Side-chain preferences of a nanobody against a Paenibacillus helix-turn-helix protein

A binder that covers hydrophobic helical surface interspersed with charged residues faces a double chemical problem: it must displace water from the nonpolar side chains while leaving the charges either solvated or paired. Such a site occurs on the helix-turn-helix conjugative transposon-like domain-containing protein from Paenibacillus, the target examined here.

The target sequence, which may be a single domain of the protein, is: MEAEGTRNPEGISHQFVETVKKAQNGDKASMEDILSLFSVDIEYLSKFIMLPREEAIQTLKIELMNIVYQDL

The starting binder is a nanobody (VHH) with the sequence: EVQLVESGGRLVRTGGSLRLSCAASGFTVGNYLGGWFRQAPGKEREVVAAIGRYLGLTIHADFVKGRFTISRDNAKNTVYLQMNSLKPEDTAVYYCAALEILGPDRERIYWGQGTQVTVSS

Predicted complex (target, then binder):
Amino acid sequence: MEAEGTRNPEGISHQFVETVKKAQNGDKASMEDILSLFSVDIEYLSKFIMLPREEAIQTLKIELMNIVYQDL
Amino acid sequence: EVQLVESGGRLVRTGGSLRLSCAASGFTVGNYLGGWFRQAPGKEREVVAAIGRYLGLTIHADFVKGRFTISRDNAKNTVYLQMNSLKPEDTAVYYCAALEILGPDRERIYWGQGTQVTVSS
């Protein structure tokens, strides 16, 4: 996440950026908050994956966590 | 007013590459689920790829996996579809979409006008 604290695109808050940074530093509660925040996206996108629903959701959760851990 | 304008569709040979662009106005692309869909003559419109809000979680349909890549450039407010290793069966009108999820089984989709991709043998 390159936009540290001074960038606030529409729909992204300073609180969201802080939550991402905490998750990147290993705070598990912050990671859970991110997964909850994107649960609707995950539910919708899972419909396009040719796997049983629960496996598709888990796959997307893992991918989202990977994205959060990237420096970009 | 939400508008999506596709560009980049053209005739290419089998094995070729092409990048489609979807320029958005009236909203910020990163705040919506983005998608590329396609429709060939006599067939139903089908999802090709989608990209999630903000962090850009992506999916690609199995029939394009490894060949097509969806991406987003927030600075240009544009969503892209990079298409490699094109096949004649990829011939279709390609549509950009912005998806607003309202609840389970409820969504609102904003469509672009479509751009024709033709892949010759």
């Amino acid at each position: 996440m390159e936009a540290e604290g001074t960038r606030n695109p529409e729909g992204i808050s300073h609180q969201f950026v802080e939550t991402v940074k905490k998750a990147q530093n290993g705070d598990k509660a912050s990671m859970e908050d991110i997964l909850s925040l994107f649960s609707v996206d995950i539910e919708y996108l899972s419909k396009f994956i040719m796997l049983p629903r629960e496996e598709a959701i888990q796959t997307l959760k893992i991918e989202l966590m990977n994205i959060v851990y990237q420096d970009l | 007013e939400v508008q999506l304008v596709e560009s980049g569709g053209r005739l290419v040979r089998t094995g070729g590459s092409l990048r489609l662009s979807c320029a958005a106005s009236g909203f910020t692309v990163g705040n919506y689920l983005g998608g590329w869909f396609r429709q060939a003559p006599g067939k139903e419109r089908e999802v090709v790829a989608a990209i999630g809000r903000y962090l850009g979680l992506t999916i690609h349909a199995d029939f394009v996996k490894g060949r097509f890549t969806i991406s987003r450039d927030n600075a240009k407010n544009t969503v892209y579809l990079q298409m490699n290793s094109l096949k004649p069966e990829d011939t279709a009108v390609y549509y950009c979409a912005a998806l607003e999820i309202l609840g389970p089984d409820r969504e609102r989709i904003y469509w672009g006008q479509g751009t024709q991709v033709t892949v010759s043998s």

Numbering is sequential along each chain and follows no antibody scheme. All structures and effects on binding are predictions, and they may be mistaken. Each trial makes one replacement in the parent sequence, meaning the best design up to that point, and is compared with it.

The first trial, L55W in CDR2, scores far below the parent sequence. The leucine lies against target F16, F38 and L64, whereas the tryptophan variant cannot be placed reliably. Since tryptophan is also hydrophobic, the likely difficulty is fitting its large, rigid ring among these side chains.

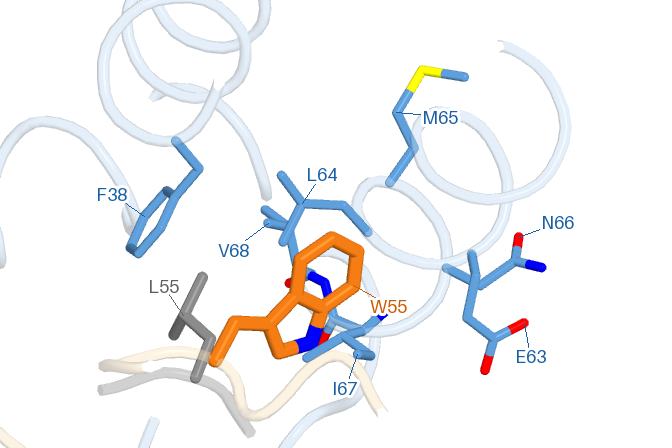
L55W is overlaid on the parent pose near target F38, L64 and I67, with the old side chain gray, the new one orange and target residues blue. The close-ups each come from a single predicted structure, whose polar contacts are dashed; the text counts only contacts that most of the models share.

G52K, also in CDR2, likewise scores far below the parent. The glycine only grazes target D41 and L45, and with lysine the model finds no dependable binding arrangement. Lysine could in principle pair with the aspartate, so the result suggests too little room for a long side chain.

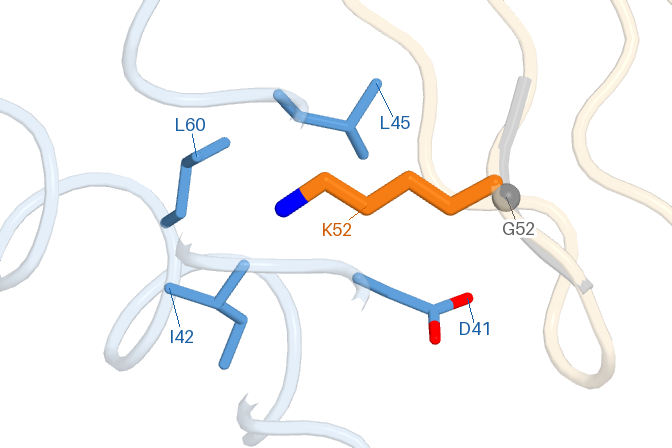
G52K is overlaid on the parent pose beside target D41, I42 and L45.

With L55M, the design scores below the parent sequence. Methionine is nonpolar and close to leucine in size, yet the packing against target F16, F38 and L64 gives way to an uncertain pose. Leucine's branched shape may therefore matter along with its hydrophobicity.

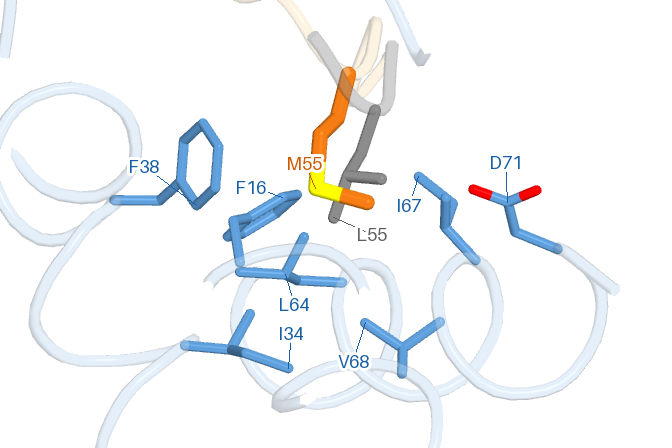
L55M is shown among target F16, F38 and L64.

The CDR3 replacement D105W scores about level with the parent and is not retained. The aspartate's salt bridge to target K47 disappears, the tryptophan finds no lasting partner, and the pose shifts. That ion pair appears dispensable, as is common where water competes for both charges.

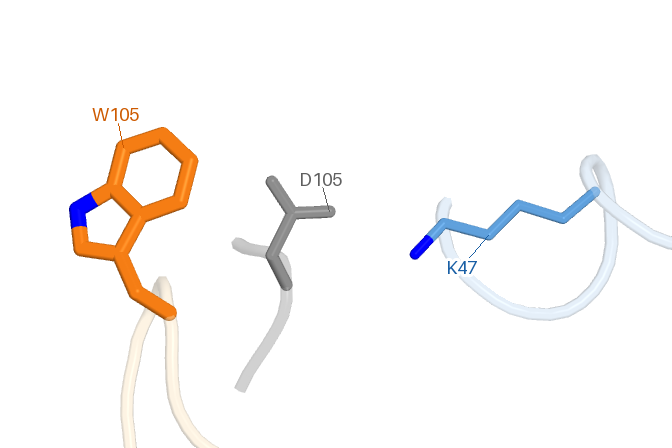
D105W is shown with target K47.

L55R scores far below the parent sequence. A charged group replaces the hydrocarbon that meets target F16, F38 and L64, and no credible complex results. Arginine would probably have to shed water here with nothing in this cluster to balance its charge.

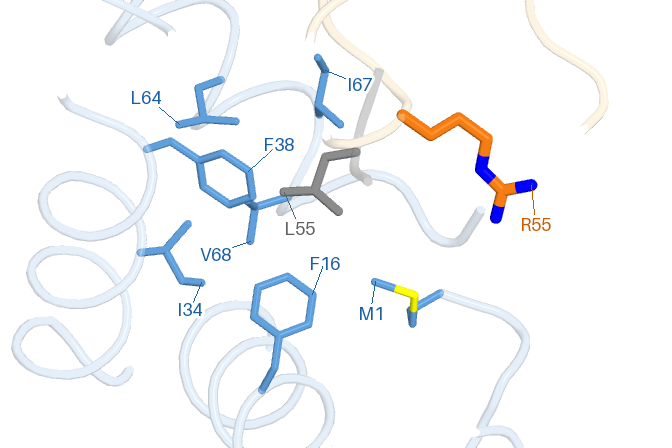
L55R is superimposed on the parent pose near target F16, F38 and L64.

In CDR1, L33S also scores far below the parent. The leucine spans target D41, Y44 and L45, on neighboring turns of one helix, while the serine variant has no well-defined placement. A short, polar side chain presumably leaves this stretch poorly covered.

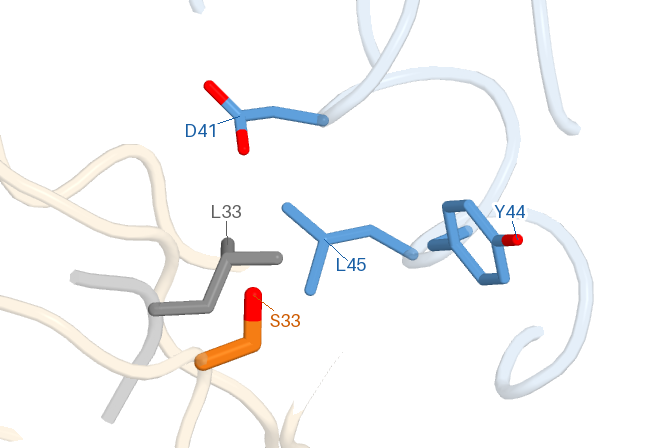
L33S appears beside target D41, Y44 and L45.

Y54E in CDR2 gives a design that scores below the parent sequence. Glutamate still rests against target I12 and F38, as tyrosine does, so the difference probably lies in the nature of the contact. A carboxylate is costly to hold against two nonpolar side chains.

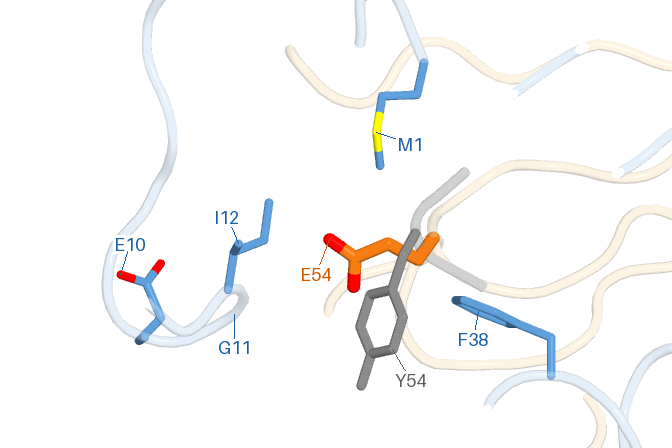
Y54E is shown with target E10, I12 and F38.

The replacement L55N scores far below the parent. Asparagine roughly shares leucine's outline, but the contacts with target F16, F38 and L64 can no longer be modelled with confidence. Read alongside methionine, this suggests that neither a similar shape nor nonpolar character is sufficient alone.

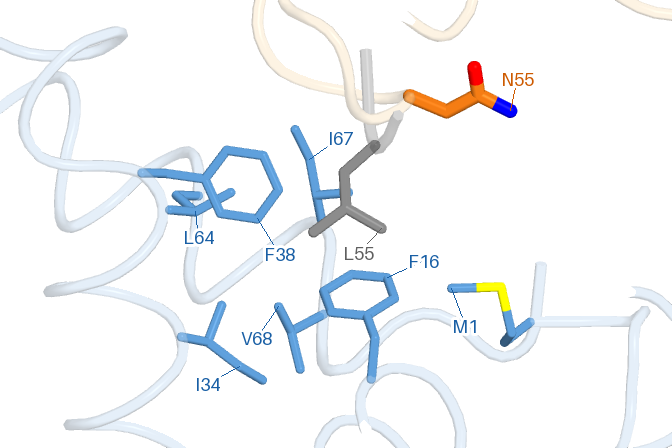
L55N is laid onto the parent pose among target F16, F38 and L64.

L57Y in CDR2 scores on a par with the parent sequence, which is kept. Leucine contacts target L45, L60, E63 and I67, whereas tyrosine meets target L64 in a shifted pose. Binder R53 trades its packing against target D41 for F38, binder Y54 gains target F16, and binder I59 loses target I49. The interface seems to absorb the ring by rearranging, with gains and losses roughly cancelling.

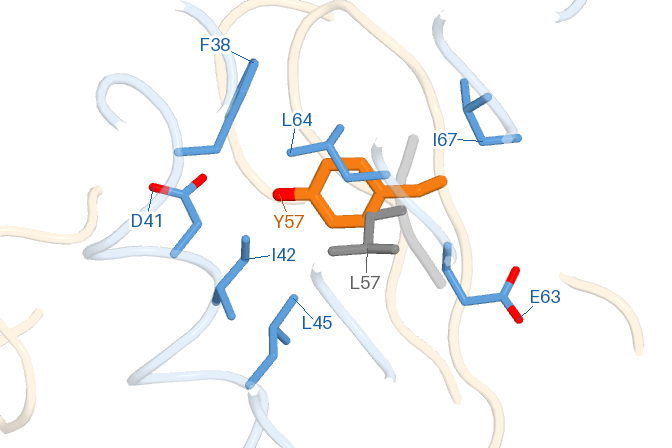
L57Y is shown near target L45, E63, L64 and I67.

The L55Y variant scores below the parent. Leucine's fit against target F16, F38 and L64 is again replaced by a doubtful pose. The penalty is smaller than for tryptophan, arginine or asparagine, perhaps because tyrosine keeps a nonpolar face with less bulk than a double ring.

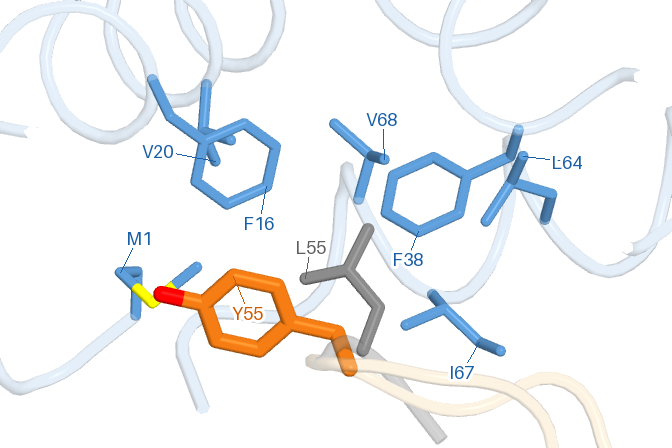
L55Y is overlaid on the parent pose near target F16, F38 and L64.

I59W, further along CDR2, scores below the parent sequence. Isoleucine sits against target L45, F48 and I49, and with tryptophan the binder's position becomes uncertain. This patch may be unable to accommodate so much extra volume, even when it is hydrophobic.

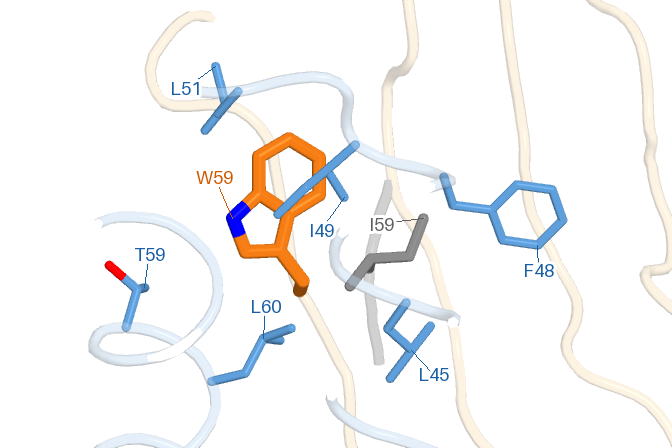
I59W appears with target L45, F48 and I49.

G52E scores below the parent as well. Where glycine lightly touches target D41 and L45, glutamate reaches target F38 but brings its negative charge close to D41. Binder R53, Y54 and L57 also lose their packing against target D41, I12 and L45, respectively. Repulsion may contribute, but oppositely charged lysine fares worse still, so crowding is the more plausible shared cause.

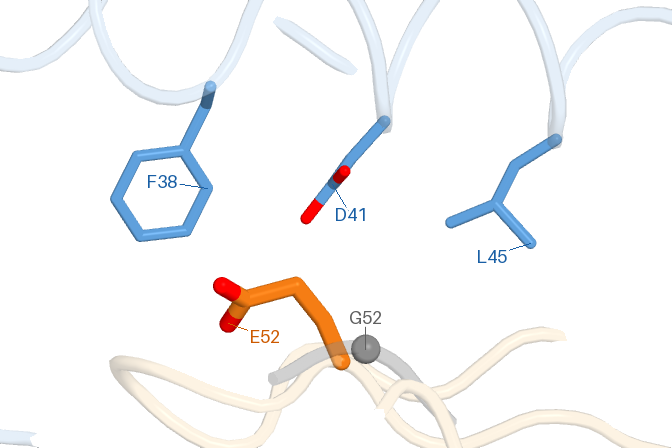
G52E is shown beside target F38, D41 and L45.

With L57N, the design scores far below the parent sequence. Leucine's reach across target L45, L60, E63 and I67 has no reliably modelled counterpart in the variant. Given that tyrosine is tolerated, this position appears to need substantial nonpolar surface more than one exact shape.

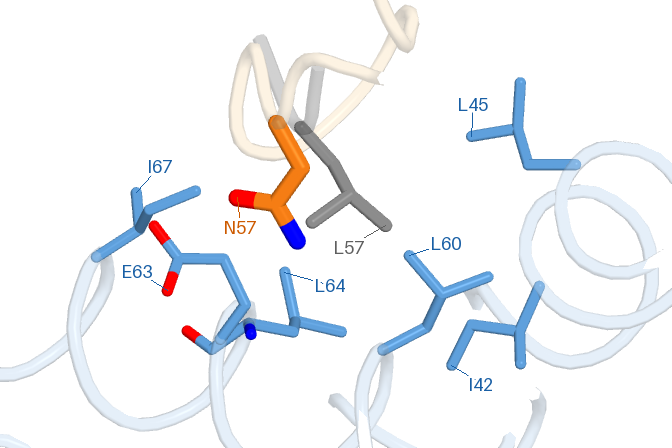
L57N is superimposed on the parent pose near target L45, L60, E63 and I67.

I109Y in CDR3 scores above the parent and is carried forward. Isoleucine makes no consistent contact with the target, while tyrosine just reaches target Y44. The longer aromatic side chain may extend the edge of the interface, although so light a contact explains the gain only in part.

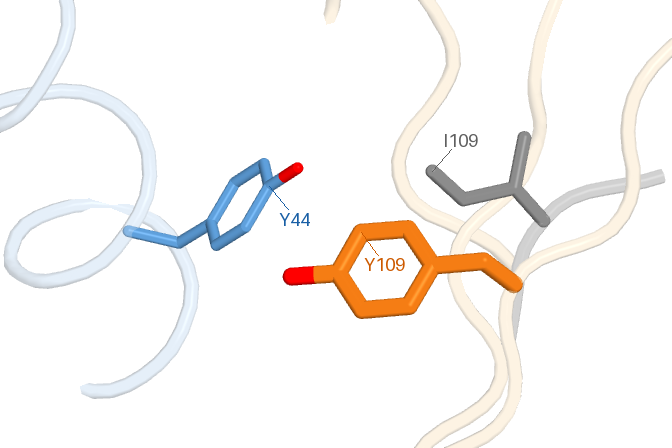
I109Y is shown with target Y44.

R53H in CDR2 scores about level with this new parent and is not adopted. Arginine packs against target D41, forms a salt bridge and a backbone hydrogen bond with it, and hydrogen bonds to the backbone of target L37. Histidine, in a different pose, keeps only the backbone bond to D41 and adds packing against target Y44. The positive charge thus seems replaceable, at least when another contact is available.

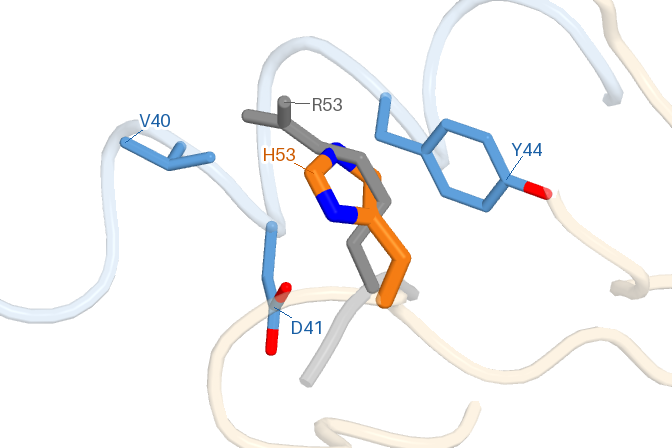
R53H is shown near target V40, D41 and Y44, with the parent binder laid onto the variant's pose.

The CDR3 replacement I101L scores much the same as the parent sequence, so isoleucine stays. In this parent the isoleucine touches target V40, and leucine touches both V40 and Y44. Either isomer appears adequate, and the added contact brings no evident advantage.

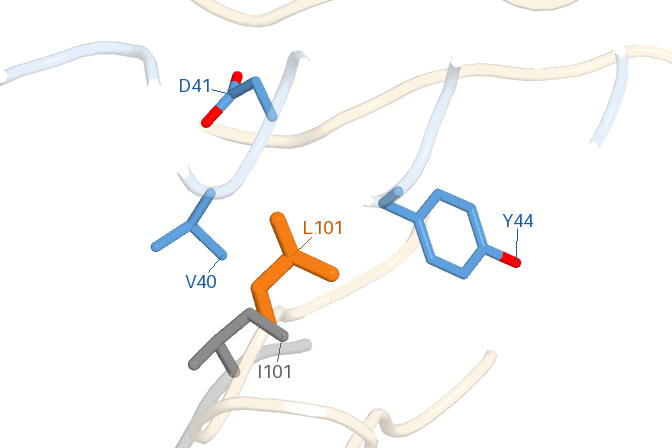
I101L appears beside target V40, D41 and Y44.

Y54I scores above the parent and joins I109Y in the parent sequence. Isoleucine keeps tyrosine's contacts with target I12 and F38 and adds target F16, which binder L55 also touches. A compact, branched hydrocarbon probably settles into this nonpolar cluster better than tyrosine does, a reading consistent with the penalty for glutamate.

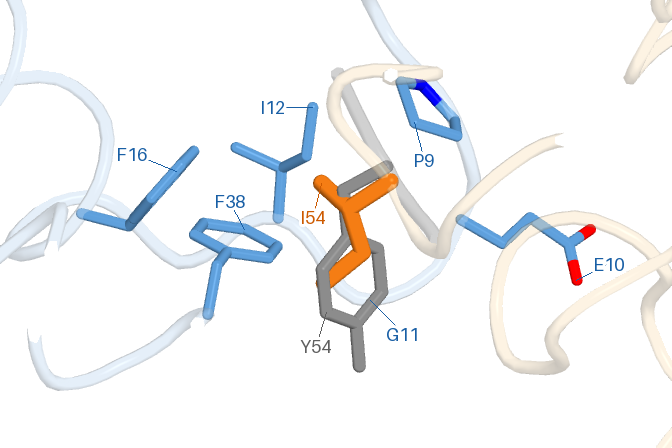
Y54I is shown among target I12, F16 and F38.

L99I in CDR3 scores above the parent sequence and is also retained. Both isomers lie against target Y44, but in the variant binder E107 gains a salt bridge to target K47. Branching nearer the backbone may adjust the loop so that this pair can form, though the trial does not separate that effect from a better local fit.

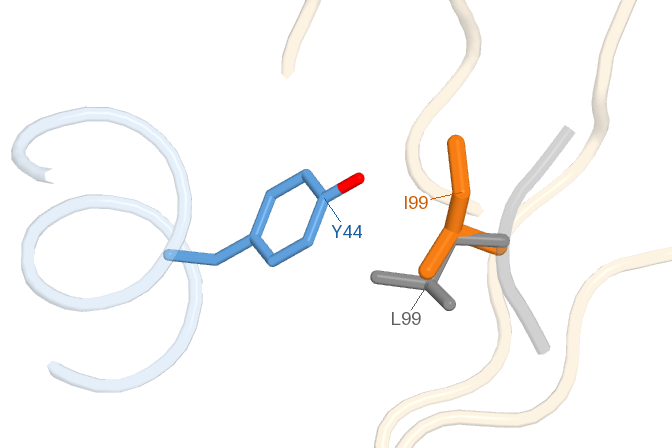
L99I is shown against target Y44.

L33P scores below the parent and is discarded. Of leucine's contacts with target D41, Y44 and L45, proline keeps only Y44, and binder Y109 loses its packing on that same ring. Binder F37 and A50 gain contact with target F48, and binder R53 with target F38, but these do not compensate. Like serine, proline probably lacks the reach to cover the helix, and it may also constrain the backbone.

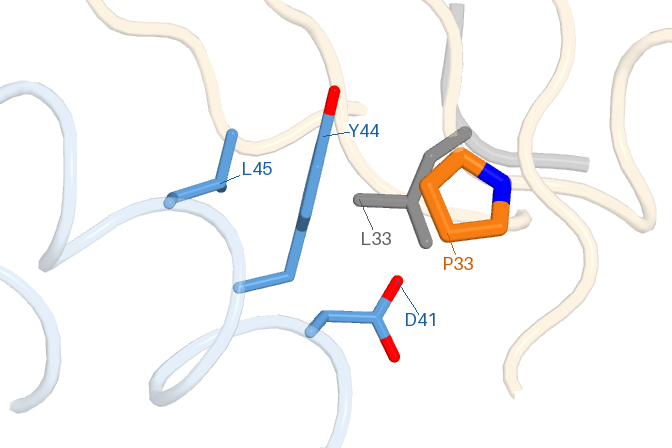
L33P appears with target D41, Y44 and L45.

The best design overall carries Y54I, L99I and I109Y. It scores far above the starting nanobody, and its interface is predicted with confidence.

Its sequence is: EVQLVESGGRLVRTGGSLRLSCAASGFTVGNYLGGWFRQAPGKEREVVAAIGRILGLTIHADFVKGRFTISRDNAKNTVYLQMNSLKPEDTAVYYCAAIEILGPDRERYYWGQGTQVTVSS

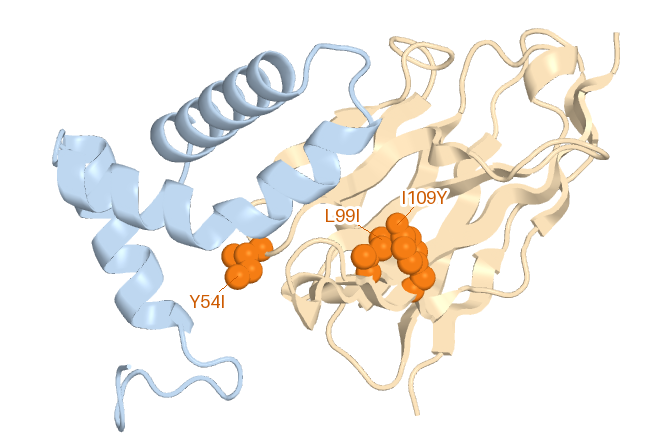
The whole final complex is shown with the target pale blue, the binder pale orange and the side chains that differ from the start as orange spheres.

Against this target, the predictions favor a CDR2 that presents branched aliphatic side chains to the hydrophobic helical surface. Binder I54 and L55 together cover target I12, F16, F38 and L64, with leucine preferred at position 55 over every alternative tried. Binder L57 and I59 continue the patch around target L45, and position 57 also accepts tyrosine. From CDR1, binder L33 supplies the nonpolar reach to span target D41, Y44 and L45.

The predictions also favor a CDR3 gathered around target Y44. In the final model, binder I99, I101, E107 and Y109 all pack against it, and Y109 adds a hydrogen bond. Binder R53 and E107 pair with target D41 and K47, although the level results at binder positions 53 and 105 suggest that an individual salt bridge need not add much to predicted affinity. The changes to avoid in the binder are polar or charged replacements for the aliphatic residues at positions 33, 54, 55 and 57, proline at 33, large rings at 55 and 59, and long, charged side chains in place of G52.